# Nanobody variants against a Streptomyces anti-sigma-factor antagonist

The target is an anti-sigma-factor antagonist from Streptomyces: MLTESGGSIEIVAHEHALVIVLSGSFDFSDRNDLDPVWEEAARRQTRAVVVDLAAVDFGDSTLLNWLIAGLRLQQRLERVFVLAGPFHEAVDRLFTVTGLDRAITRTPTRQDALDLSKPTP

The starting nanobody, numbered sequentially along its chain: EVQLVESGGGLVQAGGSLRLSCAASGFTFSNAVMGWYRQAPGKQRVVVASIVDSTYTYYPDSVKGRFTISRDNAKNTVYLQMNSLKPEDTAVYYCAKYEYGSSSRYHWGQGTQVTVSS

Predicted structure:
């Protein structure tokens, strides 16, 4: 799905996780594209939700509030919630200044996040 | 132009409380990530609280449970309520506005001194 800013949002189902792939920049103009994603994710059956931010090069309070809403939702649904990198410097800074880097699990790659989503033997 | 003016610092005995205020102007306050930082003599400036909106806040472990950040968007003001103060909380406290984008910058206030005597 293309966003108002020209980026994209994709939702991809994996065996143990729902992967939400964001691409491009995200600001206030993208709210209507971002807001419904969590309602869709809540309707899906999954153990884990992964947000892949590797292709995101900018975000402001819109991206921050969306991630915080996602964290609160997955906590309510008792799902694993992971952000997958690598993270652009601007996005990484958003996490450190807000403390989200301590609140949400982050991995260097999507595959690392998928590995965390697997059930333990 | 971004302006941040702190007030409320002073001398207080250990176990006491202070409330810092930061009056902000020159930007859309409700959209800003705001924070409080402190700098003790000879040390680097470090975060003690940040606030994304009125419902999401962050605190390092050293102050969690004792310090509370809040904001009043109608007054363009951010607050830091400091309770159970300790001598190690002695520092200059700075209000900060985070600047989004590729350059990692804050806009800083002038700072207000907090001194906690034992």
């Amino acid at each position: 799905m293309l966003t108002e800013s020209g980026g994209s949002i994709e939702i991809v189902a994996h065996e143990h996780a729902l992967v939400i792939v964001l691409s491009g920049s995200f600001d206030f103009s993208d709210r209507n594209d971002l807001d419904p994603v969590w309602e869709e994710a809540a309707r899906r059956q999954t153990r884990a939700v992964v947000v892949d931010l590797a292709a995101v090069d900018f975000g402001d309070s819109t991206l921050l509030n969306w991630l915080i809403a996602g964290l609160r939702l997955q906590q309510r649904l008792e799902r694993v919630f992971v952000l997958a990198g690598p993270f652009h410097e601007a996005v990484d800074r958003l996490f450190t200044v807000t403390g989200l880097d301590r609140a949400i699990t982050r991995t260097p790659t999507r595959q690392d996040a998928l590995d965390l989503s697997k059930p333990t033997p | 132009e971004v302006q941040l003016v702190e007030s409320g610092g002073g001398l207080v005995q250990a176990g006491g409380s202070l409330r810092l205020s930061c009056a902000a102007s020159g930007f859309t306050f409700s959209n800003a990530v705001m924070g409080w930082y402190r700098q003790a003599p000879g040390k680097q400036r470090v975060v003690v609280a940040s606030i994304v909106d009125s419902t999401y806040t962050y605190y390092p472990d050293s102050v969690k449970g004792r310090f509370t950040i809040s904001r009043d968007n109608a007054k363009n003001t951010v607050y830091l309520q400091m309770n159970s103060l300790k001598p190690e909380d002695t520092a200059v406290y700075y209000c900060a506005k985070y600047e989004y984008g590729s350059s990692s910058r804050y806009h800083w206030g002038q700072g207000t001194q907090v001194t906690v005597s034992s």

Every structure and outcome here comes from computational prediction, and no binding has been measured.

## CDR2 and CDR3 against the target's helices

What happens when the binder's CDR2 takes the mutation Ser50 to Thr? The calculation rates it about the same, so Ser50 stays. Both residues hydrogen-bond to the backbone of target Val97, which suggests that their shared hydroxyl is the useful part. Threonine also touches target Thr98, and binder Tyr98 now meets target Arg93, without evident benefit.

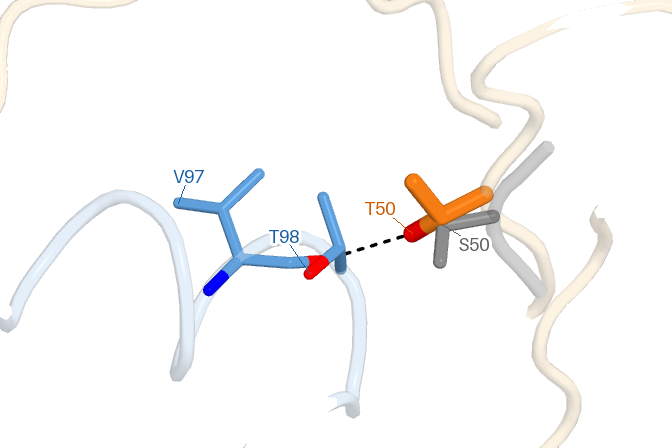
Ser50 to Thr, with the old side chain in gray, the new one in orange, and target Val97 and Thr98 in blue. The close-ups each come from a single predicted structure, whose polar contacts are dashed; the text counts only contacts that most of the models share.

How does a variant with Tyr56 to Leu, Ser103 to Trp and Tyr106 to Ile fare? It is disfavored relative to the starting design. Binder Tyr56 originally rests on target Ile68 and Leu100, Tyr106 rests on target Val97, and Ser103 has no lasting contact. The variant has no reliable modelled placement. Losing aromatic surface may be responsible, but the mutations cannot be judged separately.

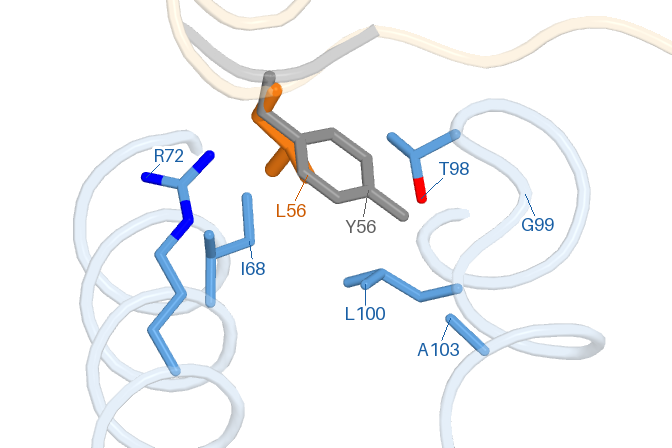
Tyr56 to Leu, overlaid on the earlier pose, near target Ile68, Arg72 and Leu100.

What about combining Tyr58 to Glu, Tyr100 to Lys and Ser102 to Trp? The calculation disfavors this too. In the starting design, binder Tyr58 covers target Thr98, Gly99 and Arg102, while binder Tyr100 lies against target Phe58, Asp60, Ser61 and Leu94. Binder Ser102 only grazes target Glu89 and Ala90. Charged chains may be poor substitutes for the rings, though the predicted complex is too uncertain to assign blame.

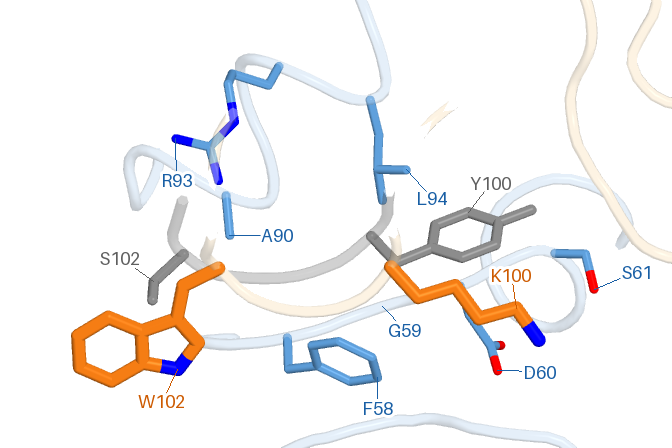
Tyr100 to Lys and Ser102 to Trp, overlaid on the earlier pose, near target Phe58, Asp60, Ala90 and Leu94.

What does Tyr56 to Arg do on its own? It is disfavored. The tyrosine's partners, target Ile68 and Leu100, are hydrophobic, and target Arg72 is nearby. A flexible, positively charged side chain plausibly suits that patch poorly, and no convincing complex is predicted.

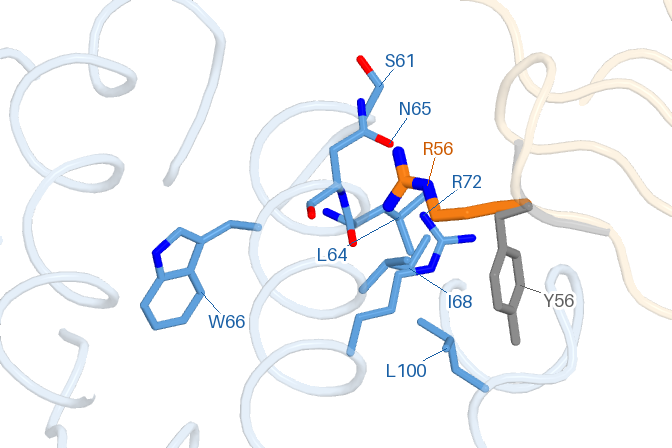
Tyr56 to Arg, overlaid on the earlier pose, near target Leu64, Ile68, Arg72 and Leu100.

How does the uncharged substitution Tyr56 to Gln compare with the starting design? The calculation disfavors it as well. The binder again lacks a dependable placement, so charge cannot be the whole story at this position. A polar amide probably covers target Ile68 and Leu100 less well than a broad ring does.

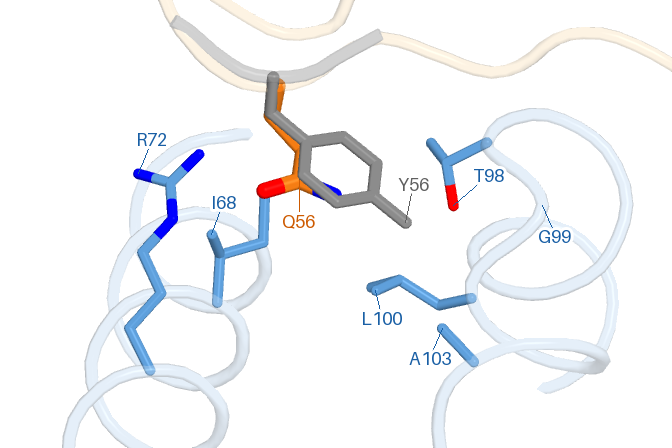
Tyr56 to Gln, overlaid on the earlier pose, near target Ile68, Thr98 and Leu100.

What follows from the binder mutation Tyr58 to Leu? The variant is disfavored. Tyrosine spreads across target Thr98, Gly99 and Arg102, where glycine leaves the backbone accessible to a flat ring. Leucine is hydrophobic but shorter and branched, so shape may be the problem, although its new contacts cannot be reliably modelled.

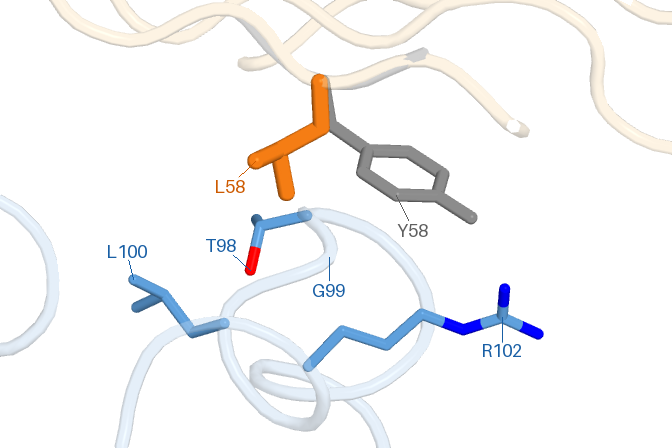
Tyr58 to Leu, overlaid on the earlier pose, beside target Thr98, Gly99, Leu100 and Arg102.

## The CDR3 tip

What is the effect of Ser102 to His? The calculation disfavors it. The binder's serine makes only glancing contact with target Glu89 and Ala90, yet with histidine the whole complex becomes uncertain. This turn may prefer a small residue, but such light contacts do not explain the result.

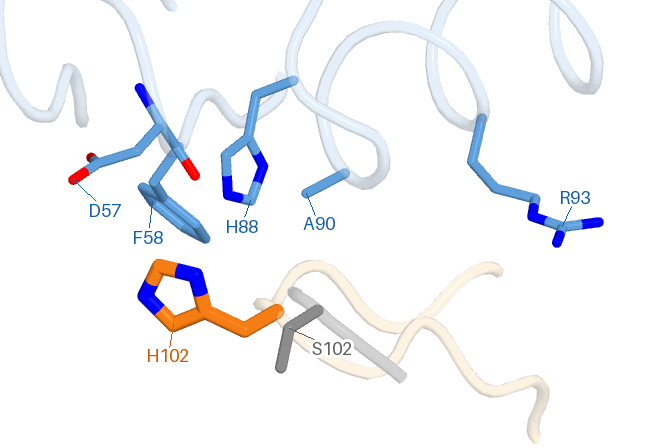
Ser102 to His, with target Asp57, Phe58, His88, Ala90 and Arg93.

And Ser103 to Arg, next door? This variant is also disfavored. Binder Ser103 has no persistent target contact to lose, and the variant yields no trustworthy pose, so the contacts offer no explanation. Repulsion from target Arg93 or a change in loop shape is possible.

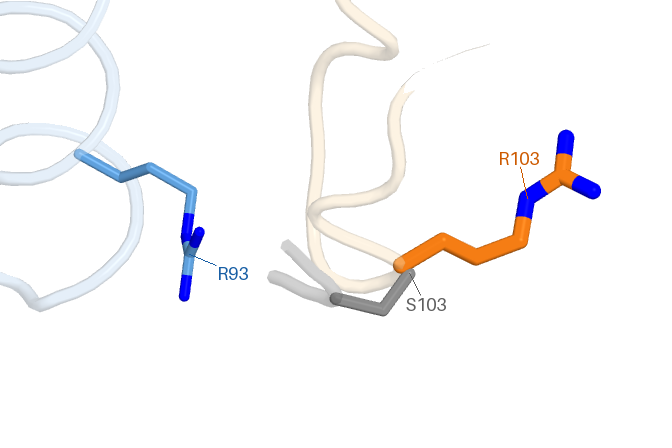
Ser103 to Arg, with target Arg93.

## Along the helical face

How does the binder respond to Tyr58 to Gln? The mutation is disfavored by the calculation. The ring that lies over target Thr98, Gly99 and Arg102 is gone, and no clear binding arrangement emerges. Since neither hydrophobic leucine nor polar glutamine substitutes, the site appears to prefer tyrosine's size and flatness.

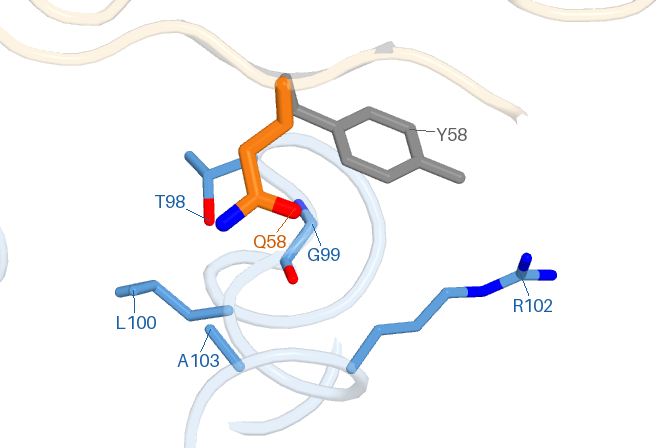
Tyr58 to Gln, overlaid on the earlier pose, beside target Thr98, Gly99 and Arg102.

What happens with Tyr98 to Arg, in CDR3? It is disfavored. Binder Tyr98 sits against target Leu94 and Val97, a nonpolar stretch of helix. Arginine would bring a positive charge there, close to target Arg93, which may be why the prediction no longer settles on a pose.

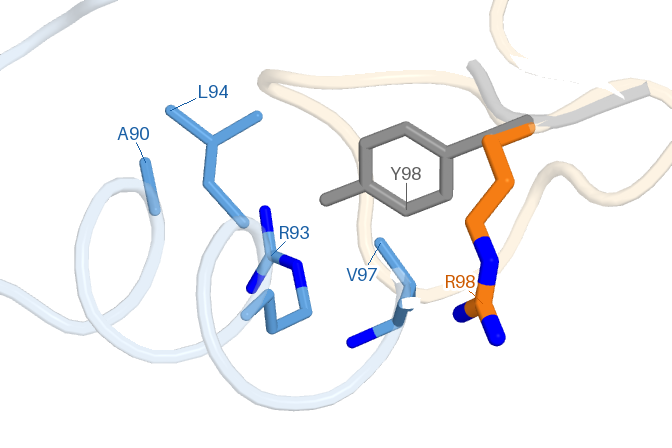
Tyr98 to Arg, overlaid on the earlier pose, facing target Ala90, Arg93, Leu94 and Val97.

What does lengthening a CDR2 side chain, Asp53 to Glu, do? The calculation disfavors it, and the starting sequence remains the best design so far. Binder Asp53 only brushes target Asn65, and glutamate keeps its charge, yet the placement becomes unreliable. Length may matter here, though that faint contact hardly accounts for the outcome.

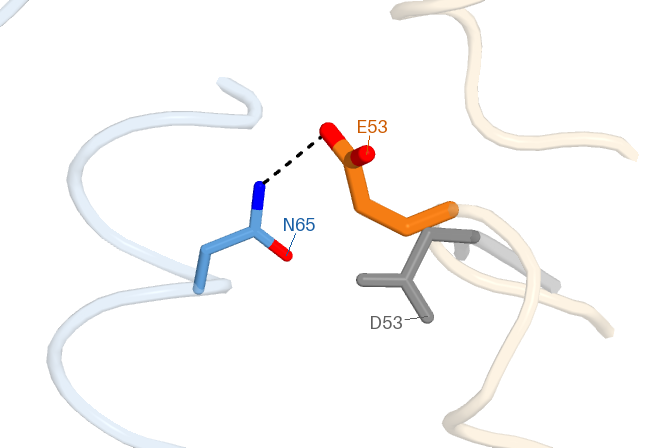
Asp53 to Glu, with target Asn65.

## The CDR3 aromatic positions

What comes of removing a hydroxyl through Tyr100 to Phe? The calculation favors it, and this becomes the best design so far. The ring keeps its contacts with target Phe58, Asp60, Ser61 and Leu94 and adds target Gly59. Binder Asn31 now touches target Phe28 and Asp60 and forms a backbone-to-backbone hydrogen bond with target Ser61, while binder Val33 leaves target Thr98. The plainer ring may let the binder settle closer to this target loop.

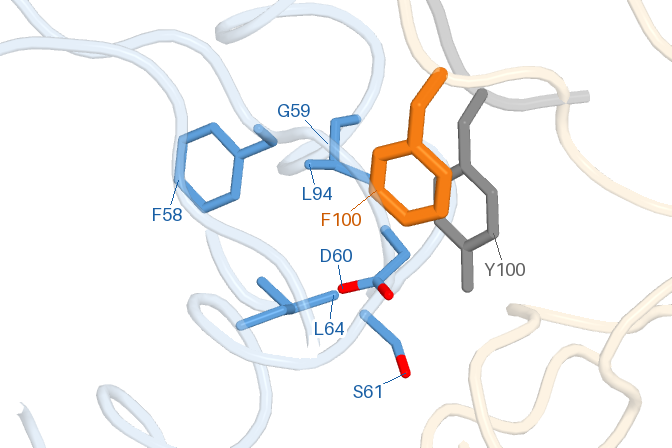
Tyr100 to Phe, among target Phe58, Gly59, Asp60, Ser61, Leu64 and Leu94.

With Phe100 in place, how does Tyr106 to Phe fare? It is favored and carried forward. In the preceding design, binder Tyr106 only skims target Val97, whereas phenylalanine sits against it. A fully nonpolar ring is plausibly a better neighbor for valine, with no hydroxyl that needs water or a partner.

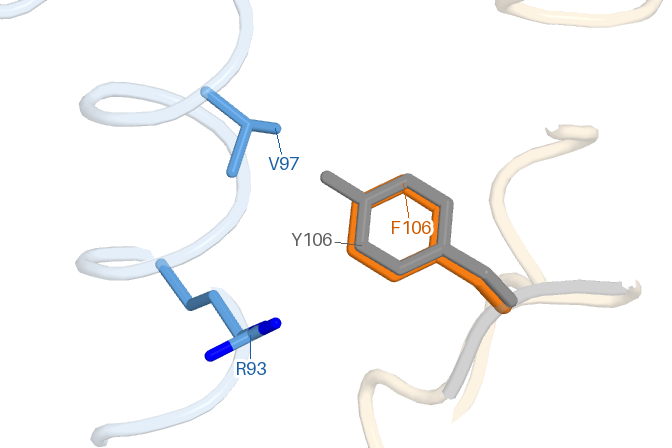
Tyr106 to Phe, beside target Arg93 and Val97.

What if Ala32 to Thr, Phe100 to Tyr and Phe106 to Met come together? The result is about level with the best design so far, and none is kept. Binder residue 32 grazes target Ser61 either way. Tyr100 loses target Leu94 but hydrogen-bonds to the backbone of target Ser61, and Met106 loses target Val97. Meanwhile, binder Val33 regains target Thr98, and binder Tyr56 hydrogen-bonds to that residue's backbone. Gains and losses may cancel.

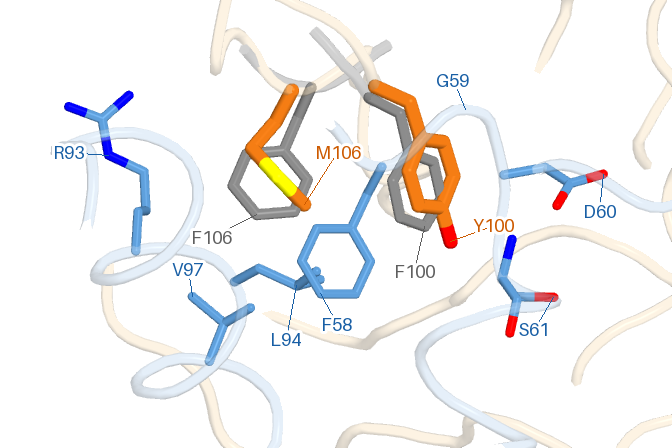
Phe100 to Tyr and Phe106 to Met, with target Phe58, Ser61, Leu94 and Val97.

## CDR2 and its neighboring loops

What results from the binder mutations Asn31 to Tyr, Tyr56 to Val and Tyr58 to Phe? The calculation strongly disfavors the set. Beforehand, Asn31 touches target Phe28 and hydrogen-bonds to target Asp60 and Ser61, Tyr56 covers target Ile68 and Leu100, and Tyr58 covers target Thr98 and Gly99. Afterward, no credible pose remains. Losing the ring at 56 fits the earlier results, but no one mutation is isolated.

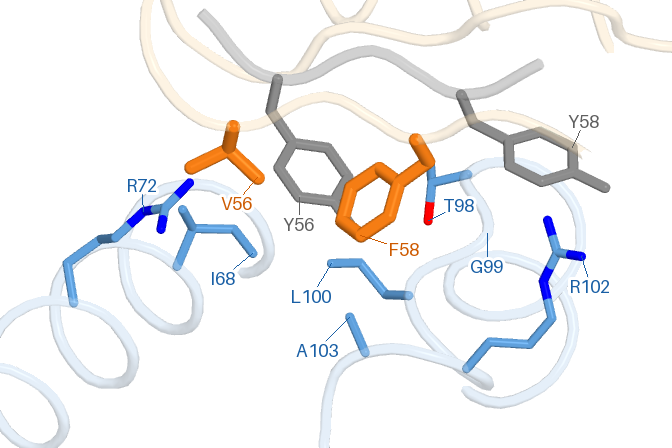
Tyr58 to Phe and Tyr56 to Val, with target Ile68, Thr98, Gly99, Leu100 and Arg102.

What results from Val52 to Leu, Thr55 to Gly and Arg105 to Pro? This variant is strongly favored and becomes the best design so far. Binder Val52 touches target Leu64, Ile68 and Thr98, whereas Leu52 keeps only Leu64. Gly55 gives up a backbone hydrogen bond to target Arg72. Pro105 rests against target Arg93, where Arg105 has no stable contact.

Elsewhere, binder Asp53 now hydrogen-bonds to target Ser61 and Asn65, and binder Tyr37 reaches target Val97. Binder Asn31 loses its packing against target Asp60 and its backbone hydrogen bonds with target Ser61. Glycine permits unusual turns, and proline stiffens a loop while here removing a positive charge near Arg93. The loops may therefore seat differently, but the credit belongs to the set.

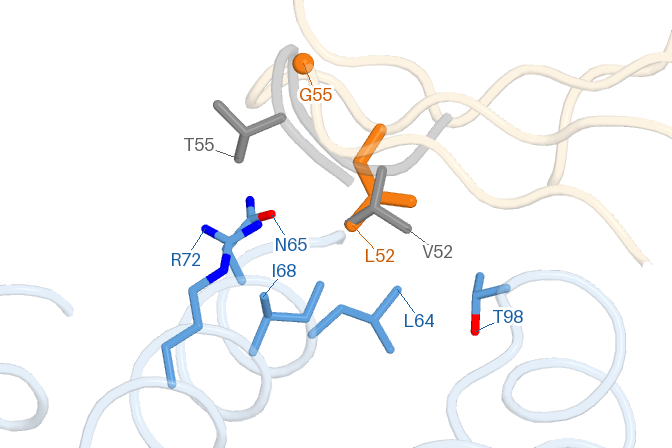
Val52 to Leu and Thr55 to Gly, with target Leu64, Asn65, Ile68, Arg72 and Thr98.

How does that design take Asp53 to Ala, Tyr58 to Phe and Tyr98 to Lys? The combination is disfavored by a wide margin. Alanine cannot make Asp53's hydrogen bonds to target Ser61 and Asn65, and lysine puts a charge where Tyr98 meets target Leu94. Binder residue 58, previously over target Val97, Thr98 and Gly99, loses its hydroxyl. Any of these could contribute, and the modelled complex is too doubtful to separate them.

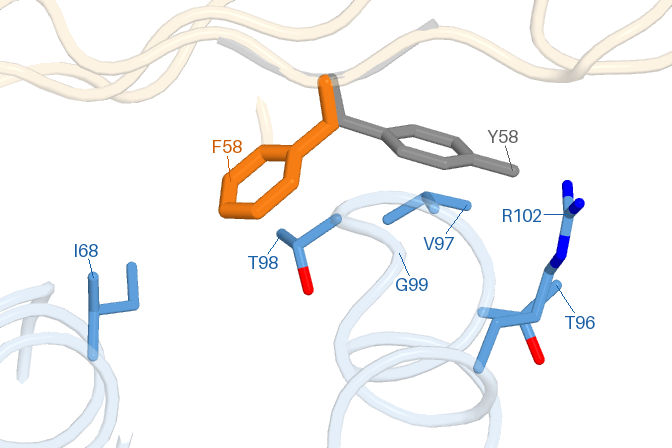
Tyr58 to Phe, overlaid on the earlier pose, beside target Val97, Thr98, Gly99 and Arg102.

What about Ser50 to Asn, Asp53 to Thr and Phe100 to Arg? The calculation heavily disfavors this variant. It alters the binder side chains that hydrogen-bond to the backbone of target Val97 and to target Ser61 and Asn65. It also removes the ring lodged among target Phe58, Gly59, Asp60, Ser61, Leu64 and Leu94. The binder cannot be placed with confidence, perhaps because polar geometry and hydrophobic packing suffer together.

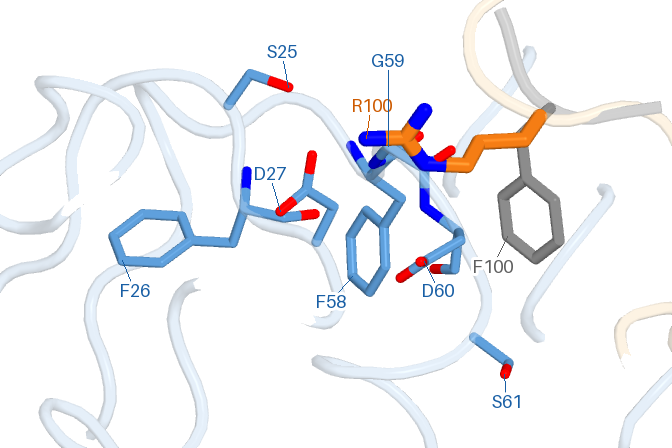
Phe100 to Arg, overlaid on the earlier pose, near target Asp27, Phe58, Gly59, Asp60 and Ser61.

## The whole interface

The best design overall carries Val52 to Leu, Thr55 to Gly, Tyr100 to Phe, Arg105 to Pro and Tyr106 to Phe. It is strongly favored over the start, and its interface is predicted with confidence.

Its sequence is: EVQLVESGGGLVQAGGSLRLSCAASGFTFSNAVMGWYRQAPGKQRVVVASILDSGYTYYPDSVKGRFTISRDNAKNTVYLQMNSLKPEDTAVYYCAKYEFGSSSPFHWGQGTQVTVSS

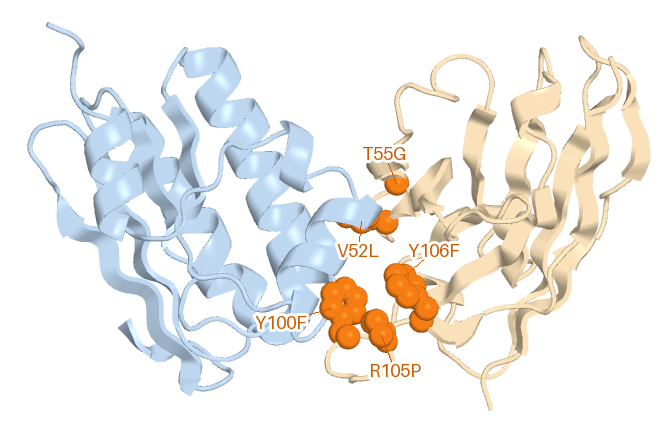
The final complex, with the target in pale blue, the binder in pale orange, and side chains that differ from the start as orange spheres.

The predictions favor aromatic coverage of the target's helices and adjoining loops. Binder Tyr56 lies on target Ile68, binder Tyr58 on target Val97, Thr98 and Gly99, and binder Tyr98 on target Leu94. At binder positions 100 and 106, phenylalanine is favored over tyrosine when changed alone. Phe100 fits between the target's Phe58–Ser61 stretch, Leu64 and Leu94, while Phe106 meets target Arg93 and Val97.

Around these rings, the favored design uses short polar side chains. Binder Ser50 hydrogen-bonds to the backbone of target Val97, and threonine serves about equally there. Binder Asp53 bonds to target Ser61 and Asn65, and binder Ser54 to Asn65. From the binder's framework, Tyr37 touches target Val97 and Asp61 forms a salt bridge with target Arg102. Binder Leu52, Gly55 and Pro105 are favored as a group.

The predictions argue against replacing the binder's rings at 56, 58 and 98 with the nonaromatic residues tried, lengthening Asp53, or placing histidine at 102 or arginine at 103. Charged residues at 100 and phenylalanine at 58 appear only in disfavored combinations, so the case against them is less certain.